Minibinder design against the ribosomal silencing factor RsfS

Target, RsfS from Coriobacteriia: MAVTSLELAKTAAIAADQKKAEDILVLDLTGLSDVCDYFVICTGGNARLADAIVDEVREKVTANCGVRPISTEGRDGLNWILIDYGSVVVHVFQPEVRSYYRLERLWADAPRIELDIEGAMTSEIPCADLPEDALAPAFELSEDDLVDNLPESVDPTE

Starting binder, 65 residues in three helices: SEEDEELVAALSEEDRETLRKAAEGLSVFINFLERKGASEEEIEEVIEEGLERMREWMKKVLRAQ

Predicted starting complex, target first:
């Protein structure tokens, strides 16, 4: 019954690995964030695999830790799914979205928990902004104006 | 900005849909942070990083056209 947050995070990572998740990472946020203690971050190669990873994580955390999620978010889109266990949050990304946000960079100073699994992240996710055929960036951007054509973002009036 | 509007306007409809889906993902994460009681500063940092990533992606896609 008294499973630690670290044990829960490792159970989730192992479950993800069993469903062939890639680039699996556990961030230790204790002392760095009041939101939770650990992030588990992984990649599912397509929407069906990402959904299967979510199901396996939930099944194994229930079976081994006796814990069910407070919420599961993002399943409609299946490109970034968030499973909230309170002190542990599991992120399942599709590959482009994983490299696009690079969520682990927001907590680059957080310790990474060693994982003895095949899918463990061994190198940084490459930034996909270096195509050899596109050499000349033409733009400057303002952070406040990016969202004008995005229905999902909050956009203050000009 | 006018520059951001120009970037979005230059995207194909397929790329605009990709951007819309990325914005949906960011919104889900921001809503999660709000429910968990994240500070306004923490939420603002996430928004700024997410917008920067969207901007970088748009520049990459447009260079490849």
């Amino acid at each position: 019954m008294a499973v630690t947050s670290l044990e829960l995070a490792k159970t989730a990572a192992i479950a993800a690995d069993q469903k062939k998740a890639e680039d699996i990472l556990v961030l230790d946020l204790t002392g760095l964030s009041d939101v939770c203690d650990y992030f588990v971050i992984c990649t599912g190669g397509n929407a069906r695999l990402a959904d299967a990873i979510v199901d396996e994580v939930r099944e194994k955390v229930t079976a081994n830790c006796g814990v069910r999620p407070i919420s599961t978010e993002g399943r409609d889109g299946l490109n970034w799914i968030l499973i909230d266990y309170g002190s542990v949050v599991v992120h399942v990304f599709q590959p482009e979205v994983r490299s696009y946000y690079r969520l682990e960079r927001l907590w680059a100073d957080a310790p990474r928990i060693e994982l003895d699994i095949e899918g463990a992240m061994t190198s940084e996710i490459p930034c996909a902004d270096l195509p050899e055929d596109a050499l000349a960036p033409a733009f400057e951007l303002s952070e406040d104006d990016l969202v004008d054509n995005l229905p999902e973002s909050v956009d203050p009036t000009e | 900005s006018e520059e951001d509007e120009e970037l979005v306007a230059a995207l194909s409809e397929e790329d605009r849909e990709t951007l819309r889906k990325a914005a949906e993902g960011l919104s889900v994460f921001i809503n999660f942070l709000e429910r968990k009681g994240a500070s306004e500063e923490e939420i603002e940092e996430v928004i700024e990083e997410g917008l920067e990533r969207m901007r970088e992606w748009m520049k990459k896609v447009l260079r490849a056209q």

The site spanned a target sheet bearing F39, E73, W80, L82, D84, V89 and H91, nearby loops, and a stretch of helix and loop from E96 to W107. Every structure and binding outcome here was computed, and nothing was measured. Mutations always refer to the binder, and each variant was built on the current lead and compared with it. The first lead was the starting design, which the model could not place reliably on the target.

Variant 1. E5D and V8S in helix 1, with R63Q in helix 3, left the binder about as likely to bind, by the model. Shortening an acid, making a valine polar and removing a positive charge produced no dependable pose. The lead was unchanged.

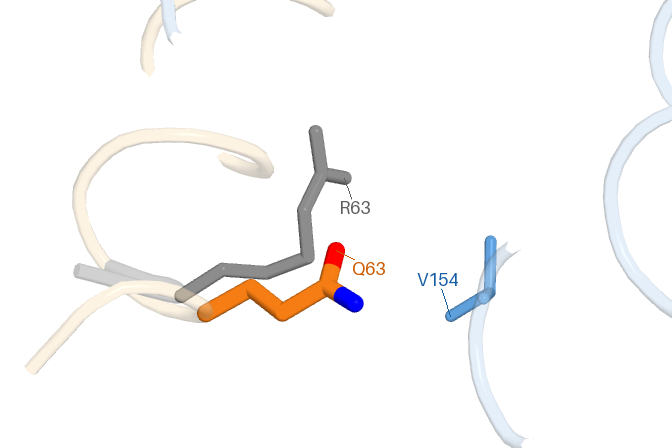
R63Q near target V154, with the old binder laid onto the new pose; close-ups show the old side chain gray, the new one orange and target residues blue. The close-ups each come from a single predicted structure, whose polar contacts are dashed; the text counts only contacts that most of the models share.

Variant 2. With F29M and K36L in helix 2 and K60F in helix 3, the model judged binding less likely. An aromatic ring and two positive charges were removed, but neither design docked convincingly, so contacts could not explain the drop. The variant was discarded.

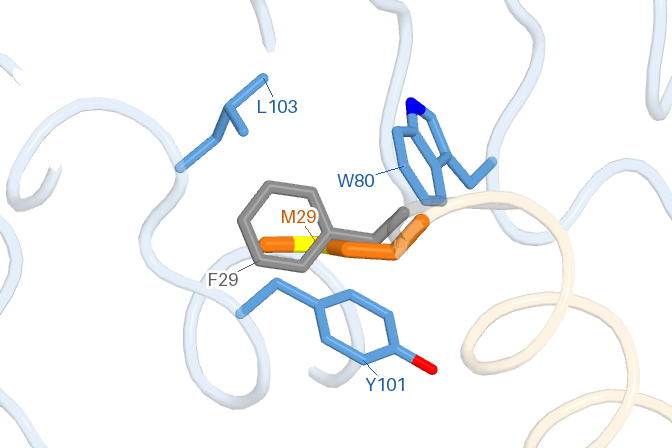
F29M near target W80, Y101 and L103, with the old binder laid onto the new pose.

Variant 3. E5L, L51F and K60E made no real difference to the predicted chance of binding. Greater hydrophobic bulk in helices 1 and 3 and a charge reversal in helix 3 left the placement uncertain. None was kept.

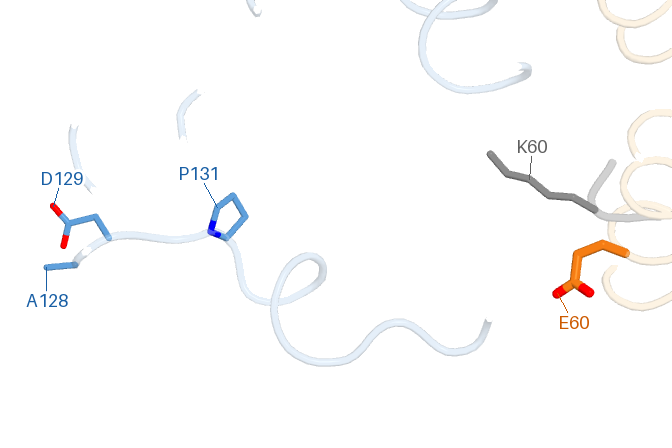
K60E near target A128, D129 and P131.

Variant 4. After E24R in helix 2 and M58F in helix 3, binding was about as likely as before, by the model. The reversed charge and added ring brought no reliable interface, and both were set aside.

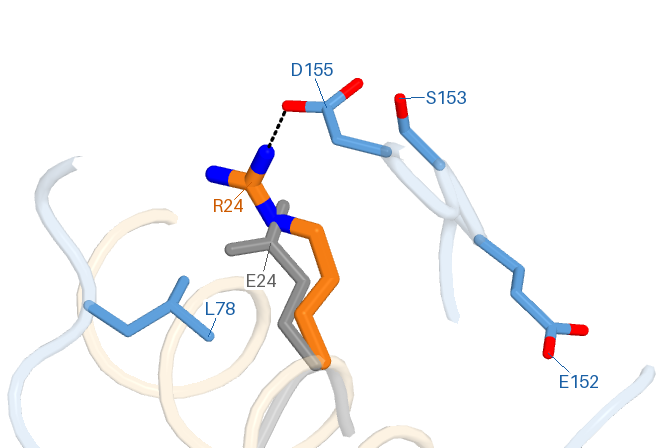
E24R near target L78, E152, S153 and D155.

Variant 5. E2G in helix 1 and K21A in helix 2 left the modelled prospect of binding level. Trimming these charged side chains did not settle the pose, so the starting design remained the lead.

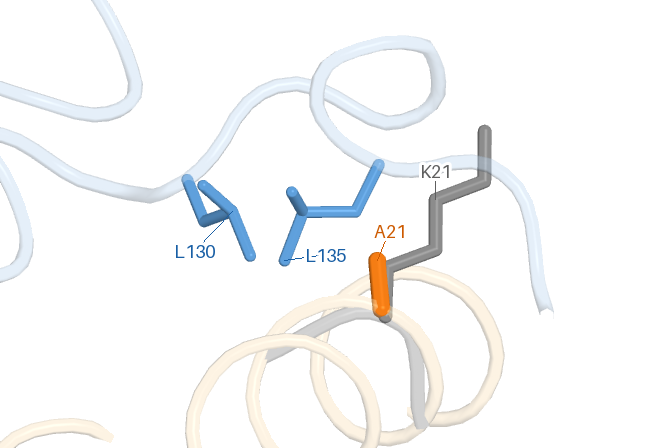
K21A near target L130 and L135, with the old binder laid onto the new pose.

Variant 6. K21P in helix 2 and K60R in helix 3 made the binder more likely to bind, by the model. A credible pose appeared, with P21 resting against target N79 and R60 grazing target A128 and L130. Since alanine at 21 had not helped in variant 5, proline may have offered more than removal of the lysine, perhaps by reshaping the helix. Neither mutation was tested alone, and the pair became the current lead.

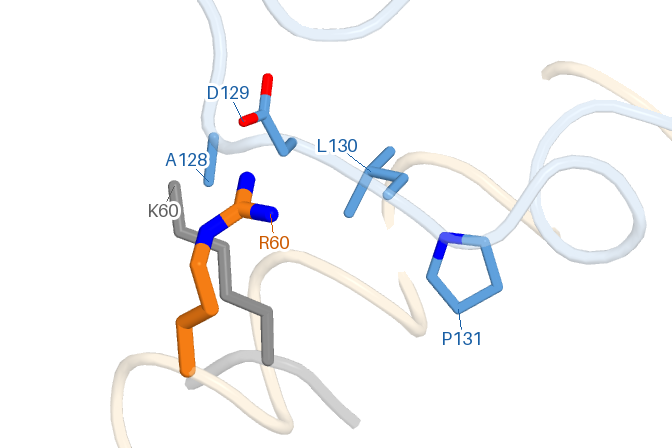
K60R near target A128, D129, L130 and P131.

Variant 7. R35L in helix 2 with E42D in helix 3 lowered the predicted likelihood of binding. In the lead, R35 formed a salt bridge with target E73, while E42 brushed target residues 32 to 35. Leucine could not pair with the acid, which may have contributed to the pose becoming uncertain. Both were dropped.

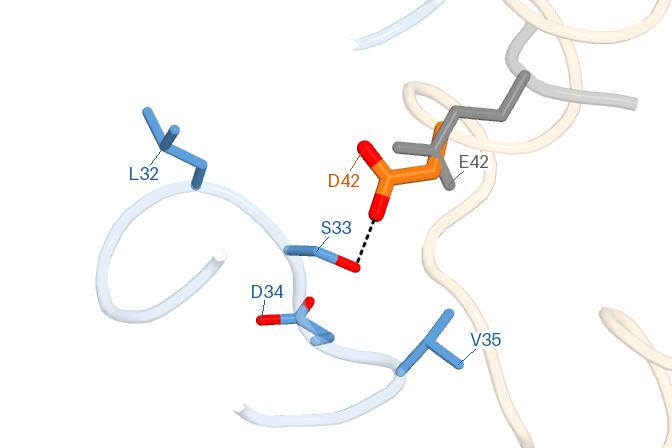
E42D near target L32, S33, D34 and V35.

Variant 8. L19V and V28R in helix 2, plus L42 replacing E42 (E42L) in helix 3, gave a design more likely to bind, by the model. V28 had only skimmed target E73, G74 and L82; R28 lay against target E73 and G74 and formed a salt bridge with target D76. As the pose shifted, L42 met target W107, and position 19 traded a faint contact with target L146 for one with target Y100. Arginine beside acids and leucine beside an aromatic ring both plausibly helped. All three entered the current lead.

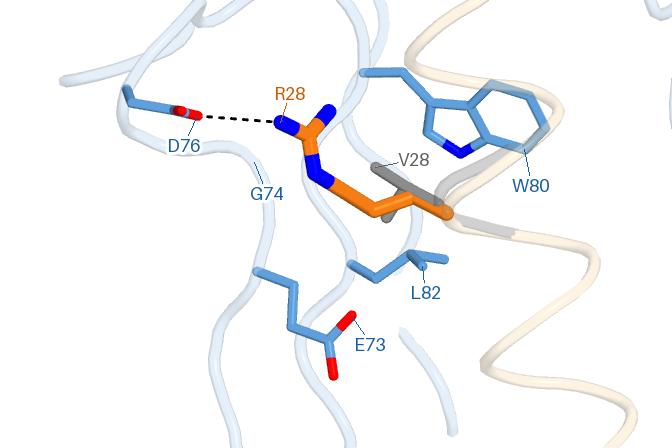
V28R near target E73, G74, D76, W80 and L82.

Variant 9. The model found L26G with F29W, both in helix 2, less likely to bind. L26 had leaned on target Y101, whereas glycine offered only a backbone hydrogen bond to it. W29 kept the F29 contacts with target F39, W80, H91, L103 and W107 and added target L82, but the pose moved and binder A22 lost its packing against target Y101. Poorer coverage of that tyrosine may have outweighed the larger ring. The lead stood.

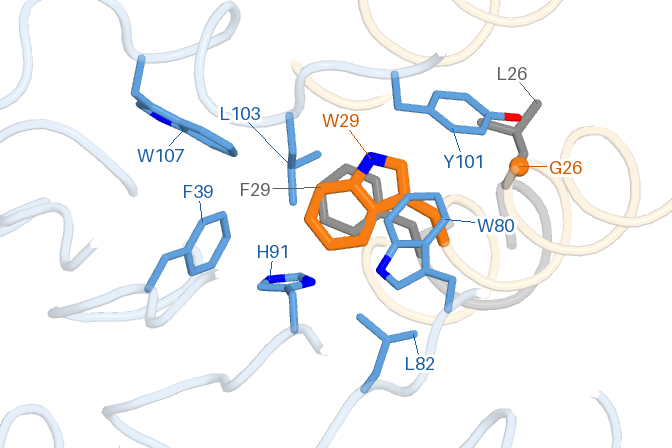
F29W and L26G near target F39, W80, H91, Y101, L103 and W107, with the old binder laid onto the new pose.

Variant 10. R28K in helix 2, with E49K and R60P in helix 3, reduced the modelled chance of binding. The lead had salt bridges from R28 to target D76 and from R60 to target D133, while E49 had no consistent partner. The variant could not be placed reliably. Lysine's shorter reach or a proline kink in helix 3 could have been responsible, and nothing was retained.

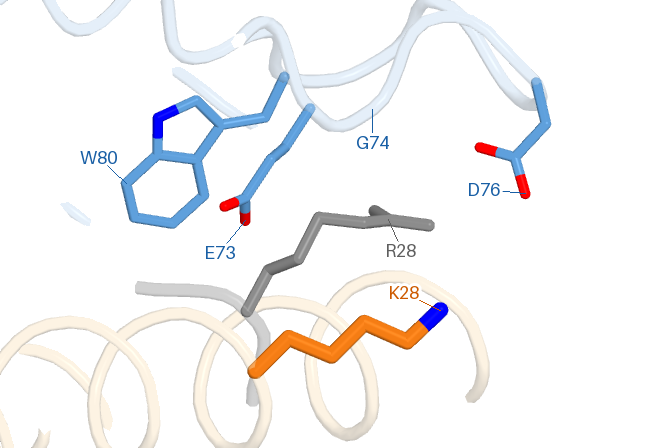
R28K near target E73, G74, D76 and W80, with the variant laid onto the earlier design's pose.

Variant 11. F29R, A38M and R53Q made the binder far less likely to bind, by the model, and its pose became unreliable. A38, in a binder loop, had just reached target V35, and R53 had lain against target Y100, close to the like charges of target R102 and R105. The likeliest cause was putting a charge into the largely hydrophobic pocket that F29 had filled, although this was not isolated. The variant was rejected.

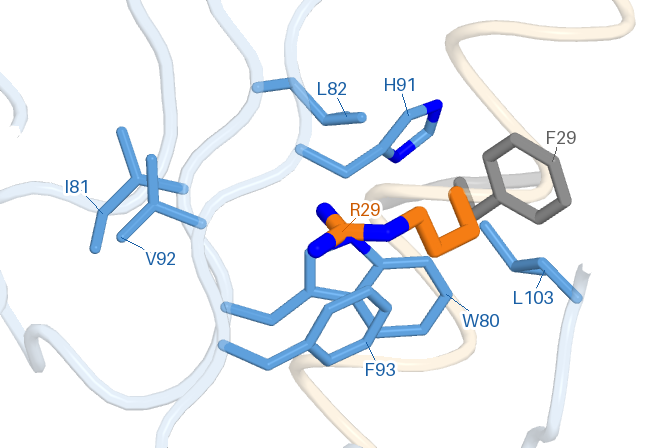
F29R near target W80, L82, H91, F93 and L103, with the variant laid onto the earlier design's pose.

Variant 12. With K36Y, A38G and R60Q, predicted binding became less likely. K36 had touched target V35, formed a salt bridge with target D84 and hydrogen-bonded to the backbone of target G86. In a different pose, Y36 contacted target V35, D84 and V89, with a hydrogen bond to D84 replacing the charge pair. G38 and Q60 had no lasting contacts. Losing the salt bridges at 36 and 60 probably mattered, and the lead was kept.

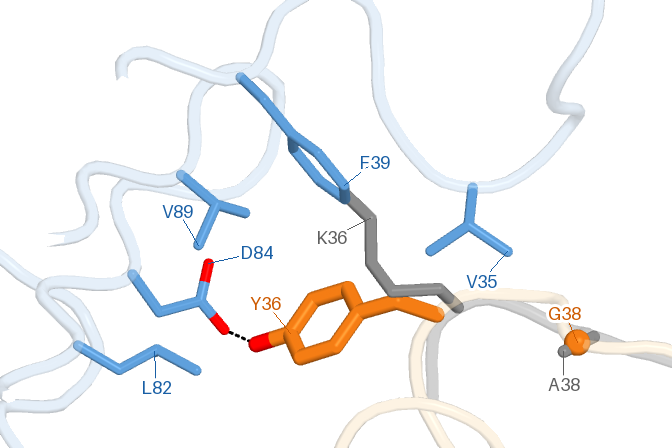
K36Y and A38G near target V35, F39, L82, D84 and V89, with the old binder laid onto the new pose.

Variant 13. F29L, A38K and R53A yielded a design less likely to bind, by the model. No trustworthy pose remained. Leucine was hydrophobic but may have underfilled the pocket among target F39, W80 and W107, and alanine had little of the surface that R53 had laid against target Y100. None went forward.

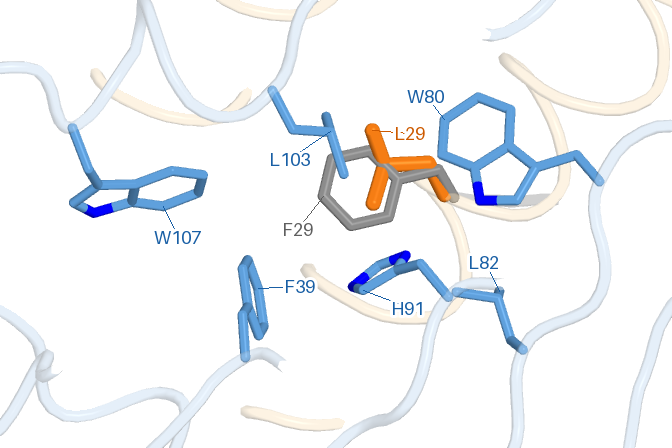
F29L near target F39, W80, L82, H91, L103 and W107, with the variant laid onto the earlier design's pose.

Variant 14. A23S and R35F in helix 2, with E49D in helix 3, left the likelihood of binding essentially unchanged in the model. Position 23 still grazed target Y101. F35 gave up the salt bridge to target E73 for a light touch on target D84, while D49 gained contact with target L106 in a shifted pose. The bridge was thus dispensable here, or its loss was offset. The lead stayed.

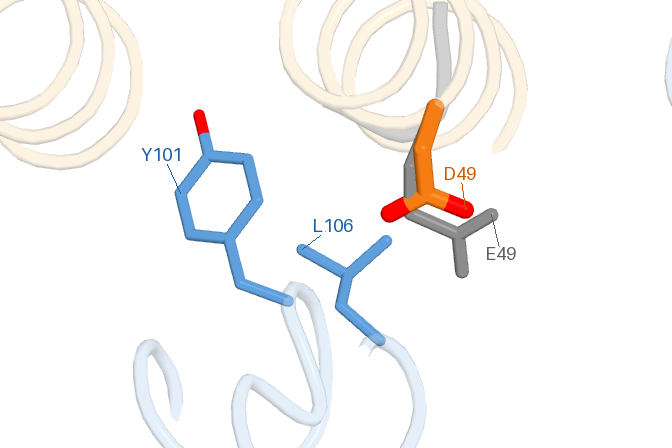
E49D near target Y101 and L106, with the old binder laid onto the new pose.

Variant 15. Binding was less likely, by the model, after G25L and L26P in helix 2 and E45D in helix 3. In the lead, G25 just met target W80, L26 rested on target Y101 and E45 on target L106. The variant had no dependable placement, perhaps because leucine crowded the tryptophan or proline distorted the helix. It was discarded.

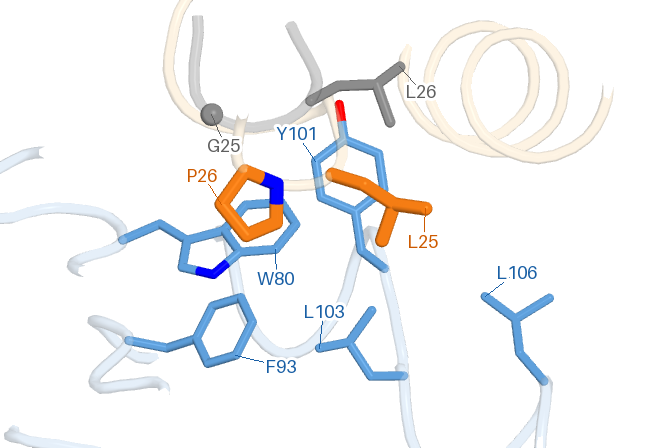
L26P and G25L near target W80, F93, Y101, L103 and L106, with the variant laid onto the earlier design's pose.

Variant 16. G25R, L26I and L33F, all in helix 2, made predicted binding far less likely. The pose again became uncertain. As in variant 15, a large side chain at 25 may have obstructed the approach to target W80. Branching at 26, beside target Y101, or extra bulk at 33, which had contacted target V35, could also have contributed. All were dropped.

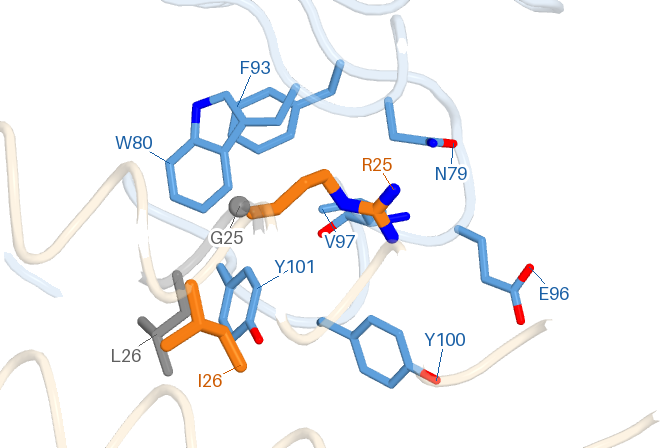
G25R and L26I near target N79, W80, V97, Y100 and Y101, with the variant laid onto the earlier design's pose.

Variant 17. F32L in helix 2 and R53Q in helix 3 raised the chance of binding, by the model. L32 preserved the contacts of F32 with target L82, D84 and V89. Q53 moved from target Y100 to target Y101, R102 and R105, hydrogen-bonding to R102 and its backbone. A neutral amide probably relieved repulsion from those arginines, a benefit that the accompanying mutations may have masked in variant 11. In the shifted pose, binder V46 gained target L106 and a backbone hydrogen bond to target Y101, while binder A22 lost target Y101 and binder L33 lost target V35. This became the current lead.

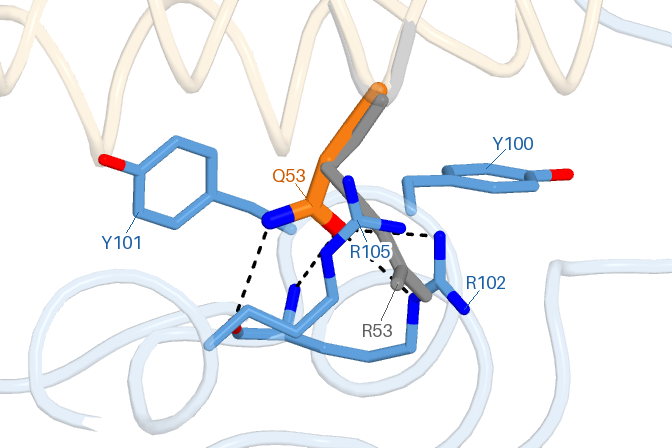
R53Q near target Y100, Y101, R102 and R105, with the old binder laid onto the new pose.

Variant 18. D15V in helix 2, with G50Q and W57V in helix 3, was less likely to bind, by the model. Position 15 remained without a steady partner. Q50 turned a marginal contact with target Y101 into packing and a hydrogen bond, and V57 still met target Y100. The pose shifted: binder A22 moved from target Y100 to Y101, binder R60 hydrogen-bonded to target Y100, and binder V46 lost its bond to target Y101. The contacts gave no clear explanation, though valine offered much less surface than tryptophan. The lead was retained.

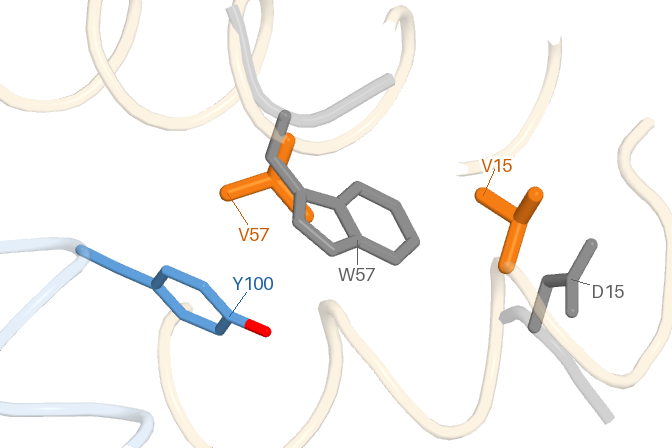
W57V and D15V with target Y100, with the old binder laid onto the new pose.

Variant 19. T18V and A22G in helix 2, together with M54P in helix 3, made the design more likely to bind, by the model. T18 had only brushed target Y100, but V18 settled against target E96, V97 and Y100. G22 exchanged alanine's packing on target Y100 for light contacts with target W80, V97 and Y100. P54 also met target Y100, where M54 had had no regular partner. With the pose shifted, binder W57 gained contact and a hydrogen bond with target S99. A snugger nonpolar fit around the tyrosine plausibly explained the gain, and all three were kept.

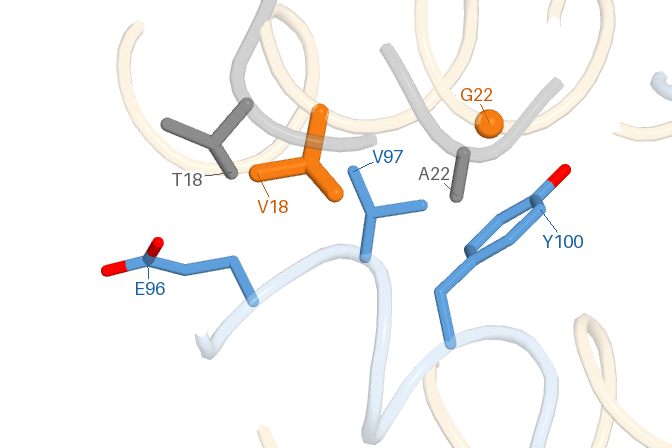
T18V and A22G near target E96, V97 and Y100, with the old binder laid onto the new pose.

Variant 19 was the best design overall, carrying the mutations of variants 6, 8, 17 and 19. By the model, it was far more likely to bind than the start, and its interface was confidently placed.

Final binder: SEEDEELVAALSEEDREVVRPGAEGLSRFINLLERKGASEELIEEVIEEGLEQPREWMKRVLRAQ

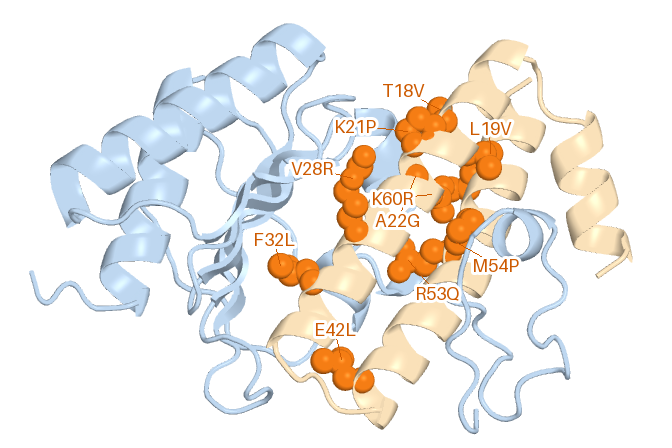
The whole final complex, with the target pale blue, the binder pale orange and side chains that differ from the start as orange spheres.

The predictions favored a hydrophobic center on binder helix 2, with F29 among target F39, W80, L82, H91, L103 and W107. Binder L26 flanked it against target W80 and Y101, and L32 against target D84 and V89, with glycine at 25 leaving room. Target Y100 suited a nonpolar surround of binder V18, P54 and W57, while binder P21 met target N79 and V46 met target L106.

Around that center, the model favored complementary charges. Binder R28, R35 and K36 paired with target D76, E73 and D84 respectively, though R35 appeared replaceable. Near target R102 and R105, the preferred binder residues were neutral or acidic: Q53 for hydrogen bonding, and E49 and E56 for salt bridges to R105. Binder R60 hydrogen-bonded to the backbone of target S99.

The predictions argued against replacing binder F29, especially with a charge, and against adding bulk at 25, altering L26 or removing the positive charge at 36. Because every variant combined mutations, these preferences were inferred from groups of changes and their modelled contacts.